Side-chain changes in a minibinder against a Methylobacterium ProQ/FINO family protein

The target, a ProQ/FINO family protein or possibly one domain of it: MPAPVMTAETAALSAPETARPRAKPAQSLRLWTRSRGPVVARGSVLERARELNALLLAPIGVLPAAEGEPVRPFRIGIGAEIVARRRPEVEIDTCKRAIRDYSRSFTYRFATAQPDAMRHDLGGHPVEPVSDADRRFAQHSCQVDQERSRRRKAAALAEAAMSGIEPGSAGAHAPAEAVRR

The starting binder, 66 residues long: MYTEREKEILEKFKDDFSLAYLENLLDVVSKSEDKEINLYFLEDFLESLKDADIKEKFIEKYEKEW

Modelled complex:
Amino acid sequence: MPAPVMTAETAALSAPETARPRAKPAQSLRLWTRSRGPVVARGSVLERARELNALLLAPIGVLPAAEGEPVRPFRIGIGAEIVARRRPEVEIDTCKRAIRDYSRSFTYRFATAQPDAMRHDLGGHPVEPVSDADRRFAQHSCQVDQERSRRRKAAALAEAAMSGIEPGSAGAHAPAEAVRR
Amino acid sequence: MYTEREKEILEKFKDDFSLAYLENLLDVVSKSEDKEINLYFLEDFLESLKDADIKEKFIEKYEKEW
């Protein structure tokens, strides 16, 4: 059961995205203009990419196969090409679901929202920029998720402070140094 | 004009979000050539957000600052 969100509700109202008053929020938020550098696969987006590749006769170059490989937004219409390459025992809807699970991941949407984002063919070659409309949707969805994450963190800190338990243990990220180095 | 699928999304979420918010998102998605996948994602996104702690405060903030 998540802790009560006493502090998170108050903190969640301070959105970091807009800085100063004069900005009546237009119905459209400003698109990000600064590239965050290569958006790369790790964790759940990589797992979703591997799950999708496992449904196919052979891996496709547009999907990351290892941690650190780029997350490449798909070209328009790629879904039919991917479905056509599914293994014979894989149902079309299973393949479509895996495509949707991968492309709805935060990291995929974050890559899509970048100002220099490109769409890629099956082989992983850039074919066209991501449109501003698609960037705007991807950016908005990322910003909502970031706010949800911020509120969960604030609620966890508030709950830990009330109970006397620190969020995470002291030195919880004292790493196995040999592994990280 | 919205398609039947888009009208279904509007009707499904009309009591959960402002019309302006829904129409803004549908307008963006309607311009995508991957429209079917993006409509699926939009519906899933709205379903997830409608019951979230942040829904009212996040959306209300944007609407009040219009």

The site is mostly helical. Along one stretch the target presents Phe137, His140, Ser141 and Val144, with charged residues around them, including Arg100, Arg104, Asp134, Glu147, Arg148 and Arg151. Every statement about binding here rests on a prediction, and the structures are likewise computed, not measured. All changes are in the binder, and each variant is compared with the reference, the best design so far.

Variant 1. Asn24→His in helix 2 and Ile37→Arg in helix 3 together leave predicted binding about the same. Neither design can be placed reliably on the target, so there are no contacts to interpret. The start remains the reference.

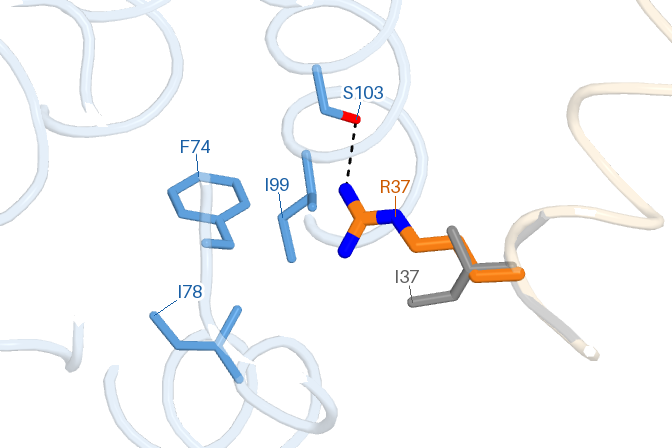
Ile37→Arg near target Phe74, Ile78, Ile99 and Ser103, with the binders overlaid, the old side chain gray, the new one orange and target residues blue. In every panel, a dashed line is a polar contact in that particular model; the text counts only contacts that most of the models share.

Variant 2. Ile54→Tyr, in helix 4, weakens predicted binding. A branched aliphatic side chain becomes a larger aromatic one, but with both poses uncertain, the cause stays open.

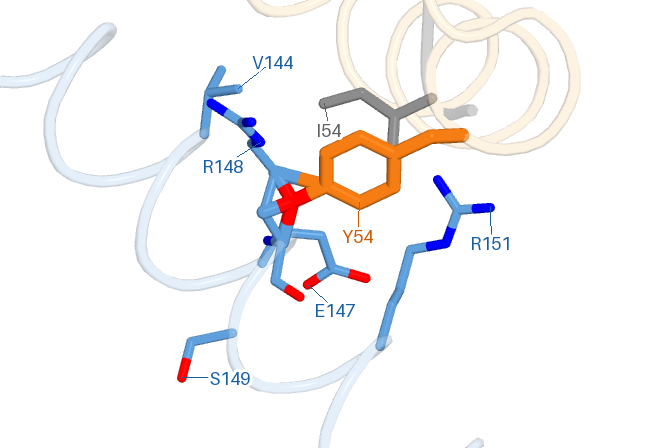
Ile54→Tyr with target Val144, Glu147, Arg148 and Arg151.

Variant 3. With Leu49→Arg in helix 3, predicted binding is weaker. A charge in place of leucine could disturb hydrophobic packing, though there is no dependable pose to support this.

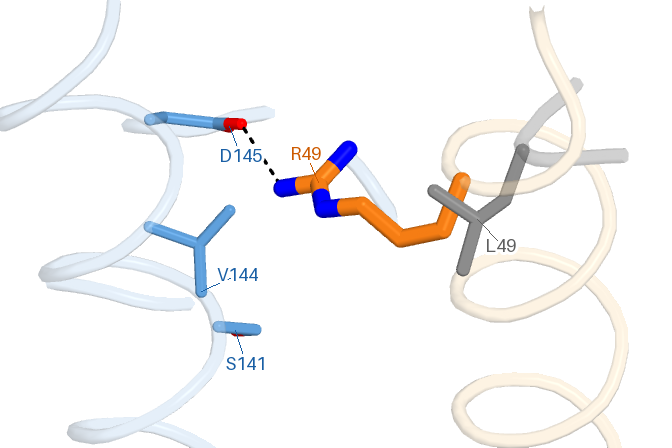
Leu49→Arg with target Ser141, Val144 and Asp145.

Variant 4. The loop change Glu33→Ile also gives weaker predicted binding. It trades a carboxylate for a hydrocarbon, and the binder's placement is too uncertain to show why that matters.

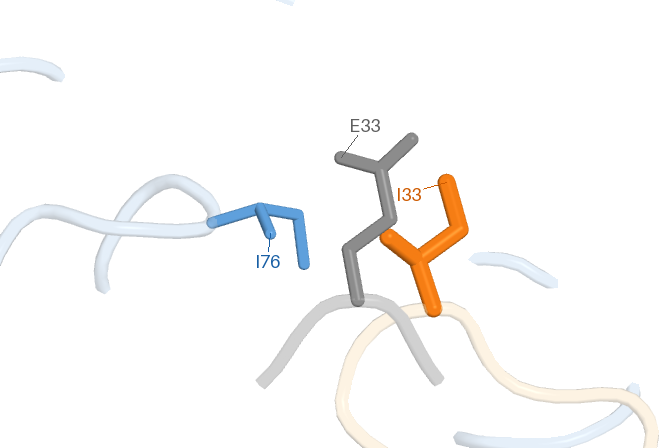
Glu33→Ile beside target Ile76.

Variant 5. Asp44→Asn in helix 3 comes with Ala52→Leu in a loop, and predicted binding weakens. One removes a charge and the other adds bulk. Their effects cannot be separated, and the pose is still unresolved.

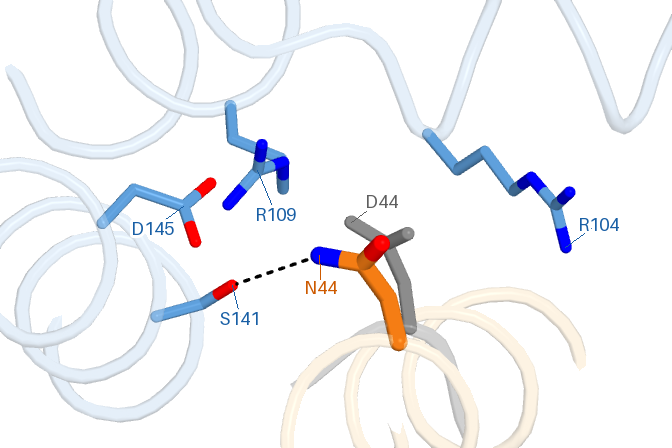
Asp44→Asn in overlay, with target Arg104, Arg109, Ser141 and Asp145.

Variant 6. Ile37→Glu, in helix 3, strengthens predicted binding. The binder now takes a well-defined position, with Glu37 lying against target Arg100 and forming a salt bridge to it. This charge pairing, which neither isoleucine nor arginine can offer, probably helps locate the helix. The variant becomes the reference.

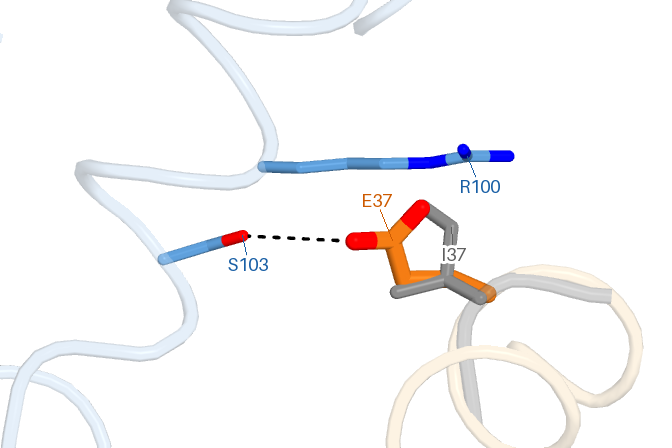
Ile37→Glu in overlay, with target Arg100 and Ser103.

Variant 7. Ser32→Pro, in the loop after helix 2, makes predicted binding far weaker. Serine hydrogen-bonds to target Asp134, whereas the proline variant has no reliable placement. Proline lacks the hydroxyl and restricts the backbone, and either could be responsible.

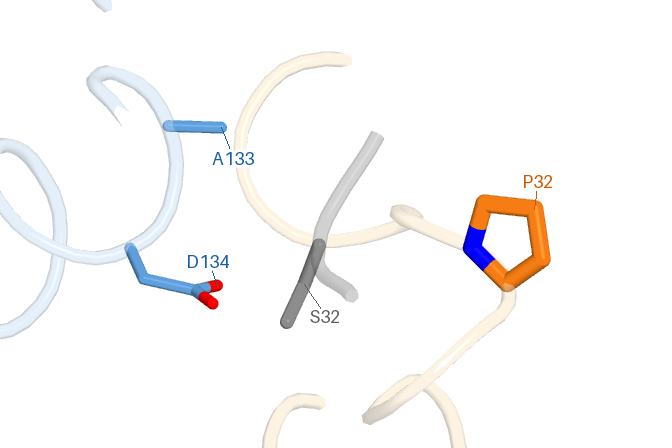
Ser32→Pro in overlay, with target Ala133 and Asp134.

Variant 8. After Phe41→Trp in helix 3, predicted binding is weaker. Phenylalanine nestles among target Arg104, Arg109, Phe137 and Ser141, and tryptophan keeps all but Ser141. The binder shifts, bringing its Trp66 against target Arg136 and drawing its Phe58 off target Glu147. The larger ring seems to fit less well.

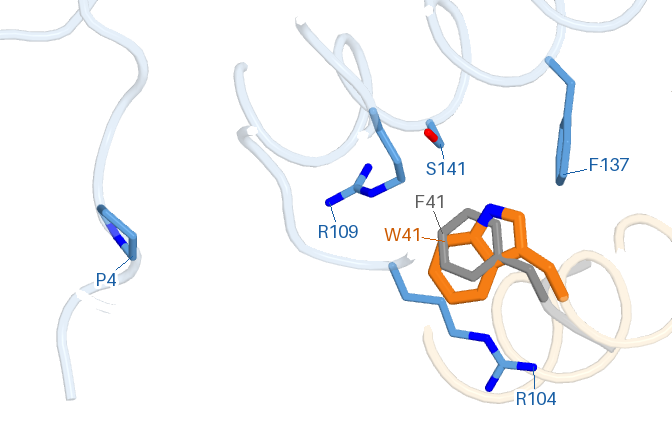
Phe41→Trp with target Arg104, Arg109, Phe137 and Ser141.

Variant 9. Glu37→Thr leads to weaker predicted binding. The short, neutral threonine makes no lasting contact with the target, the salt bridge to target Arg100 disappears, and the binder moves. This supports the idea that position 37 benefits from a negative charge.

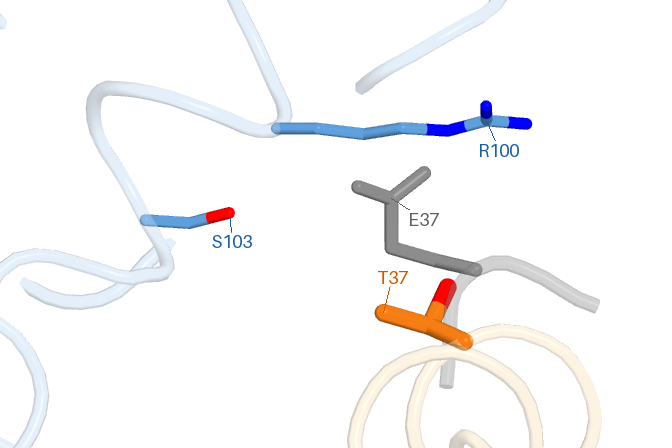
Glu37→Thr with target Arg100 and Ser103.

Variant 10. Phe58→Ile, in helix 4, makes predicted binding far stronger. Both side chains touch target Val144 and Glu147, but the binder settles differently. Its Tyr40 now meets target Arg104 and its Asp53 meets target Arg151, while its Lys57 rests against target Glu147 and escapes the like charge of Arg151. The smaller side chain may let these other residues seat better. This is the new reference.

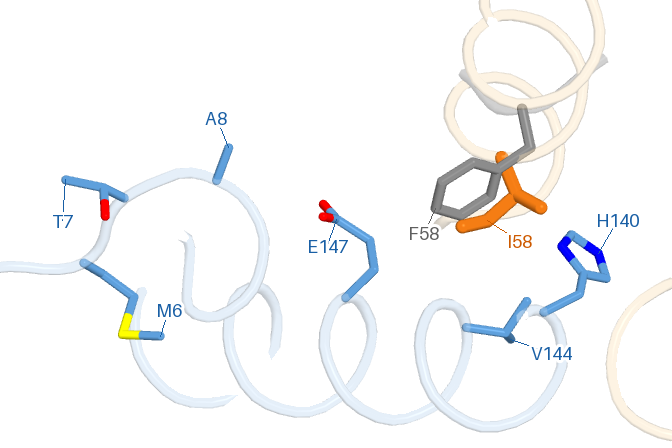
Phe58→Ile with target His140, Val144 and Glu147.

Variant 11. With Ser48→Tyr in helix 3, predicted binding is much weaker. Tyrosine still hydrogen-bonds to target Arg148 and adds packing there, but a backbone hydrogen bond is lost. As the binder shifts, its Tyr21 and Leu25 lose their packing against target His140, and its Glu37 loses the bridge to target Arg100. The added bulk appears to cost contacts elsewhere.

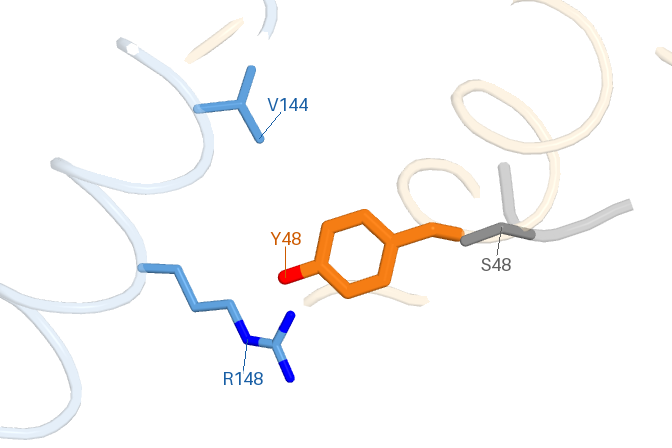
Ser48→Tyr with target Val144 and Arg148.

Variant 12. Phe41→Asp in helix 3 and Glu65→Ile in helix 4 greatly weaken predicted binding, and no trustworthy pose remains. In the reference, Phe41 is well packed around target Phe137 and its neighbours, while Glu65 only grazes target Ser28 and Leu29. Losing the ring is the likelier cause, but neither change is tested alone.

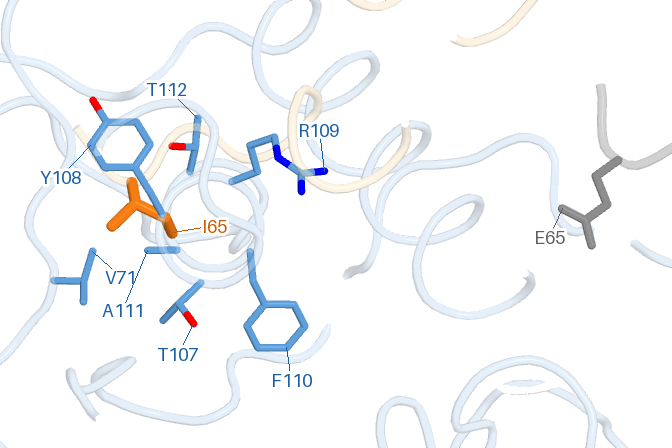
Glu65→Ile in overlay, with target Val71 and Thr107 to Thr112.

Variant 13. Trp66→Asn, at the binder's C-terminus, gives far weaker predicted binding. Tryptophan lies against target Leu29, whereas asparagine merely brushes target Gln27 and Arg136. The pose changes, easing the like-charge approach of binder Glu33 to target Asp134 but pulling binder Leu25 off target His140. The indole may help steady this particular reference.

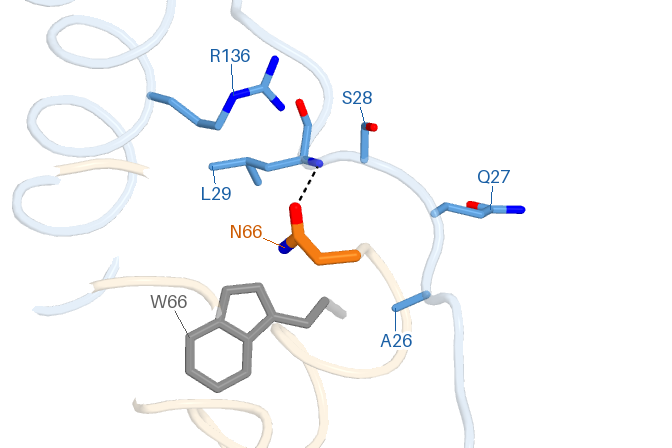
Trp66→Asn with target Gln27, Leu29 and Arg136.

Variant 14. When Phe45→Leu in helix 3 accompanies Trp66→Asn, predicted binding is stronger. Phe45 contacts target His140, Ser141 and Val144, and leucine keeps only Ser141. Asn66 again gives up target Leu29, just skimming target Arg30 and Arg136, and binder Ser48 loses its backbone hydrogen bond to target Arg148. Only Leu45 distinguishes this from variant 13, so it earns the credit in this background, although the thinner contacts do not explain the gain. Both changes enter the reference.

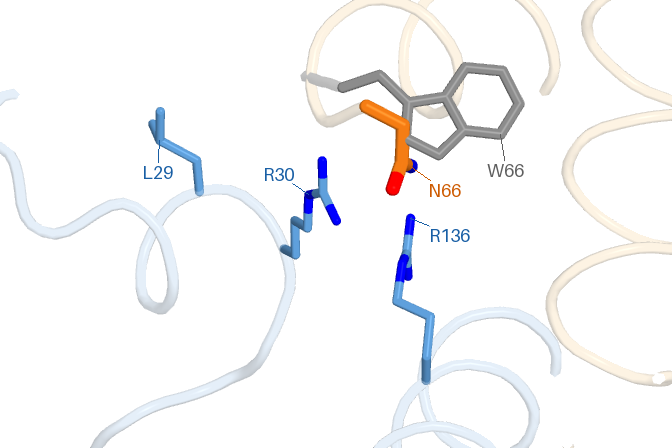
Trp66→Asn with target Leu29, Arg30 and Arg136.

Variant 15. Leu45→Arg, paired with the loop change Asp53→Asn, leaves predicted binding far weaker. Arg45 exchanges packing at target Ser141 for a salt bridge to target Asp145, while Asn53 loses the packing and salt bridge with target Arg151. The binder moves so that its Leu49 reaches target Val144 and Arg148, but its Val28, Glu33 and Phe41 part from target Ala133, Arg119 and Ser141, respectively. Either change could be to blame.

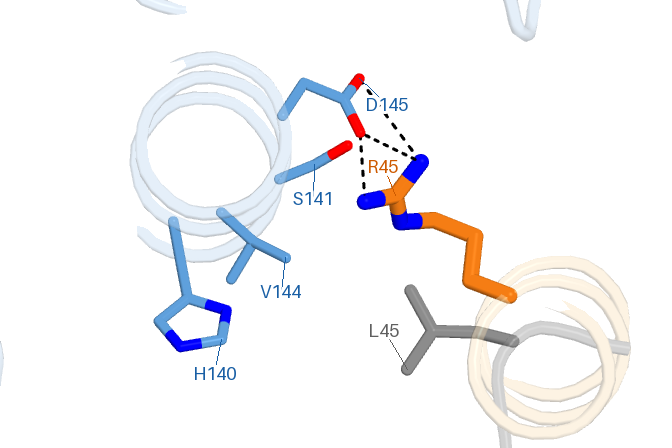
Leu45→Arg with target His140, Ser141, Val144 and Asp145.

Variant 16. Leu45→Tyr sharply weakens predicted binding. Leucine sits against target Ser141, and with tyrosine the binder finds no dependable position. Taken with the phenylalanine comparison, this suggests that an aromatic ring is too bulky here.

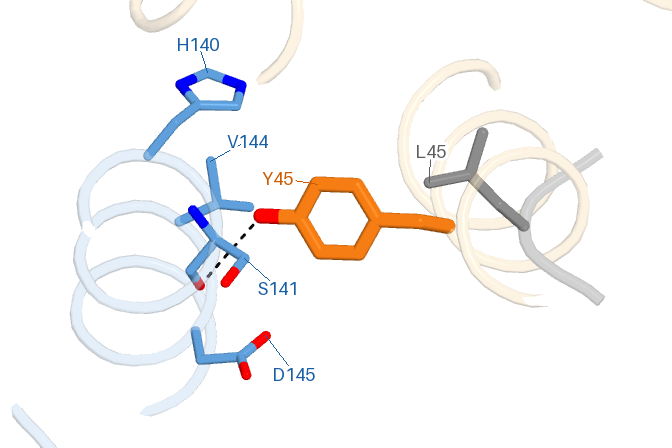
Leu45→Tyr with target His140, Ser141, Val144 and Asp145.

Variant 17. For Ser48→Arg, predicted binding is much weaker. Arginine gains a salt bridge to target Asp145, but puts a positive charge beside target Arg148, serine's hydrogen-bond partner. In the shifted pose, binder Leu45 reaches target Val144 and binder Phe41 trades target Ser141 for Arg100. Binder Glu33 and Glu37 lose their bridges to target Arg119 and Arg104, respectively. As with tyrosine, size is a plausible problem, perhaps compounded by repulsion.

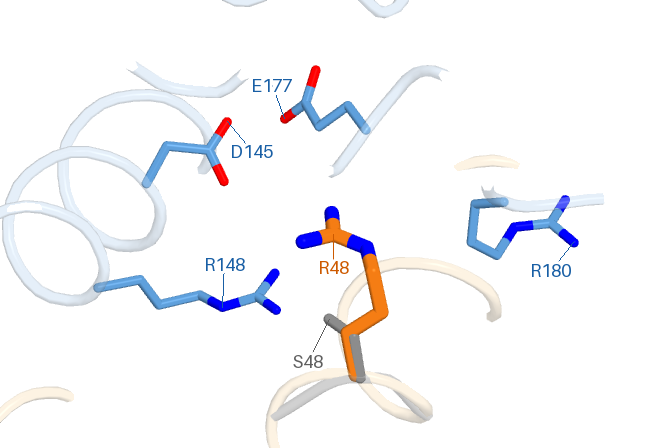
Ser48→Arg in overlay, with target Asp145 and Arg148.

Variant 18. Val29→Phe, in helix 2, makes predicted binding far weaker. Valine fits against target Phe137, while the variant cannot be placed with confidence. There is probably too little room for another ring.

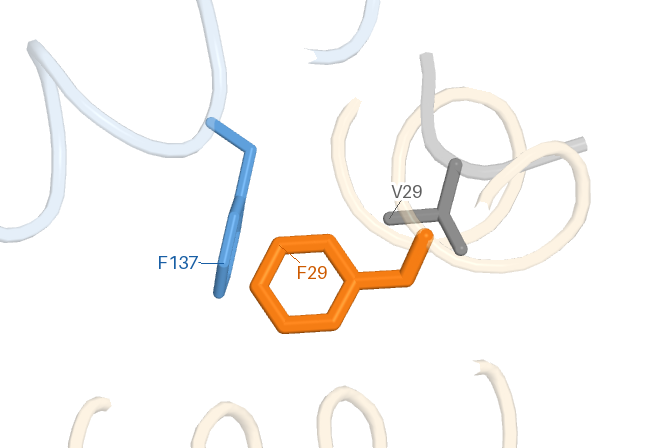
Val29→Phe beside target Phe137.

The best design is variant 14, which carries Ile37→Glu, Phe45→Leu, Phe58→Ile and Trp66→Asn. Its predicted binding is far stronger than that of the start, and its interface is modelled with confidence.

Its sequence: MYTEREKEILEKFKDDFSLAYLENLLDVVSKSEDKEENLYFLEDLLESLKDADIKEKIIEKYEKEN

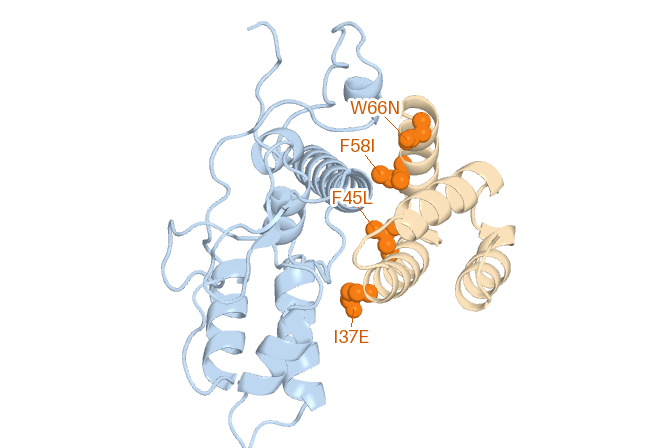
The whole final complex, with the target pale blue, the binder pale orange and side chains that differ from the start as orange spheres.

What does this target want from a binder? The predictions favor a hydrophobic centre of closely fitted side chains. Binder Val28, Val29, Phe41 and Leu42 gather around target Phe137, and binder Tyr21, Leu25 and Tyr62 cover target His140. Among the residues tried, phenylalanine suits binder position 41, while aliphatic side chains do better than aromatic ones at 29, 45, 54 and 58.

Around that centre, the predictions favor acidic groups facing the target's arginines. The clearest case is binder Glu37, paired with target Arg100 and Arg104. Binder Glu33, Asp44 and Asp53 also bridge to target Arg119, Arg104 and Arg151, respectively, though the last two acids are never changed alone. Small hydrogen-bonding serines suit binder positions 32 and 48, opposite target Asp134 and Arg148. Asn66 is tolerated alongside Leu45, with no evidence that it helps.

The predictions argue against proline at 32, extra bulk at 29, 41, 45 or 48, and removal of the acid at 33 or 37. Both variants that reach target Asp145 with an arginine lose contacts elsewhere and are predicted to bind far more weakly, so a new contact is best judged by what happens to the whole interface.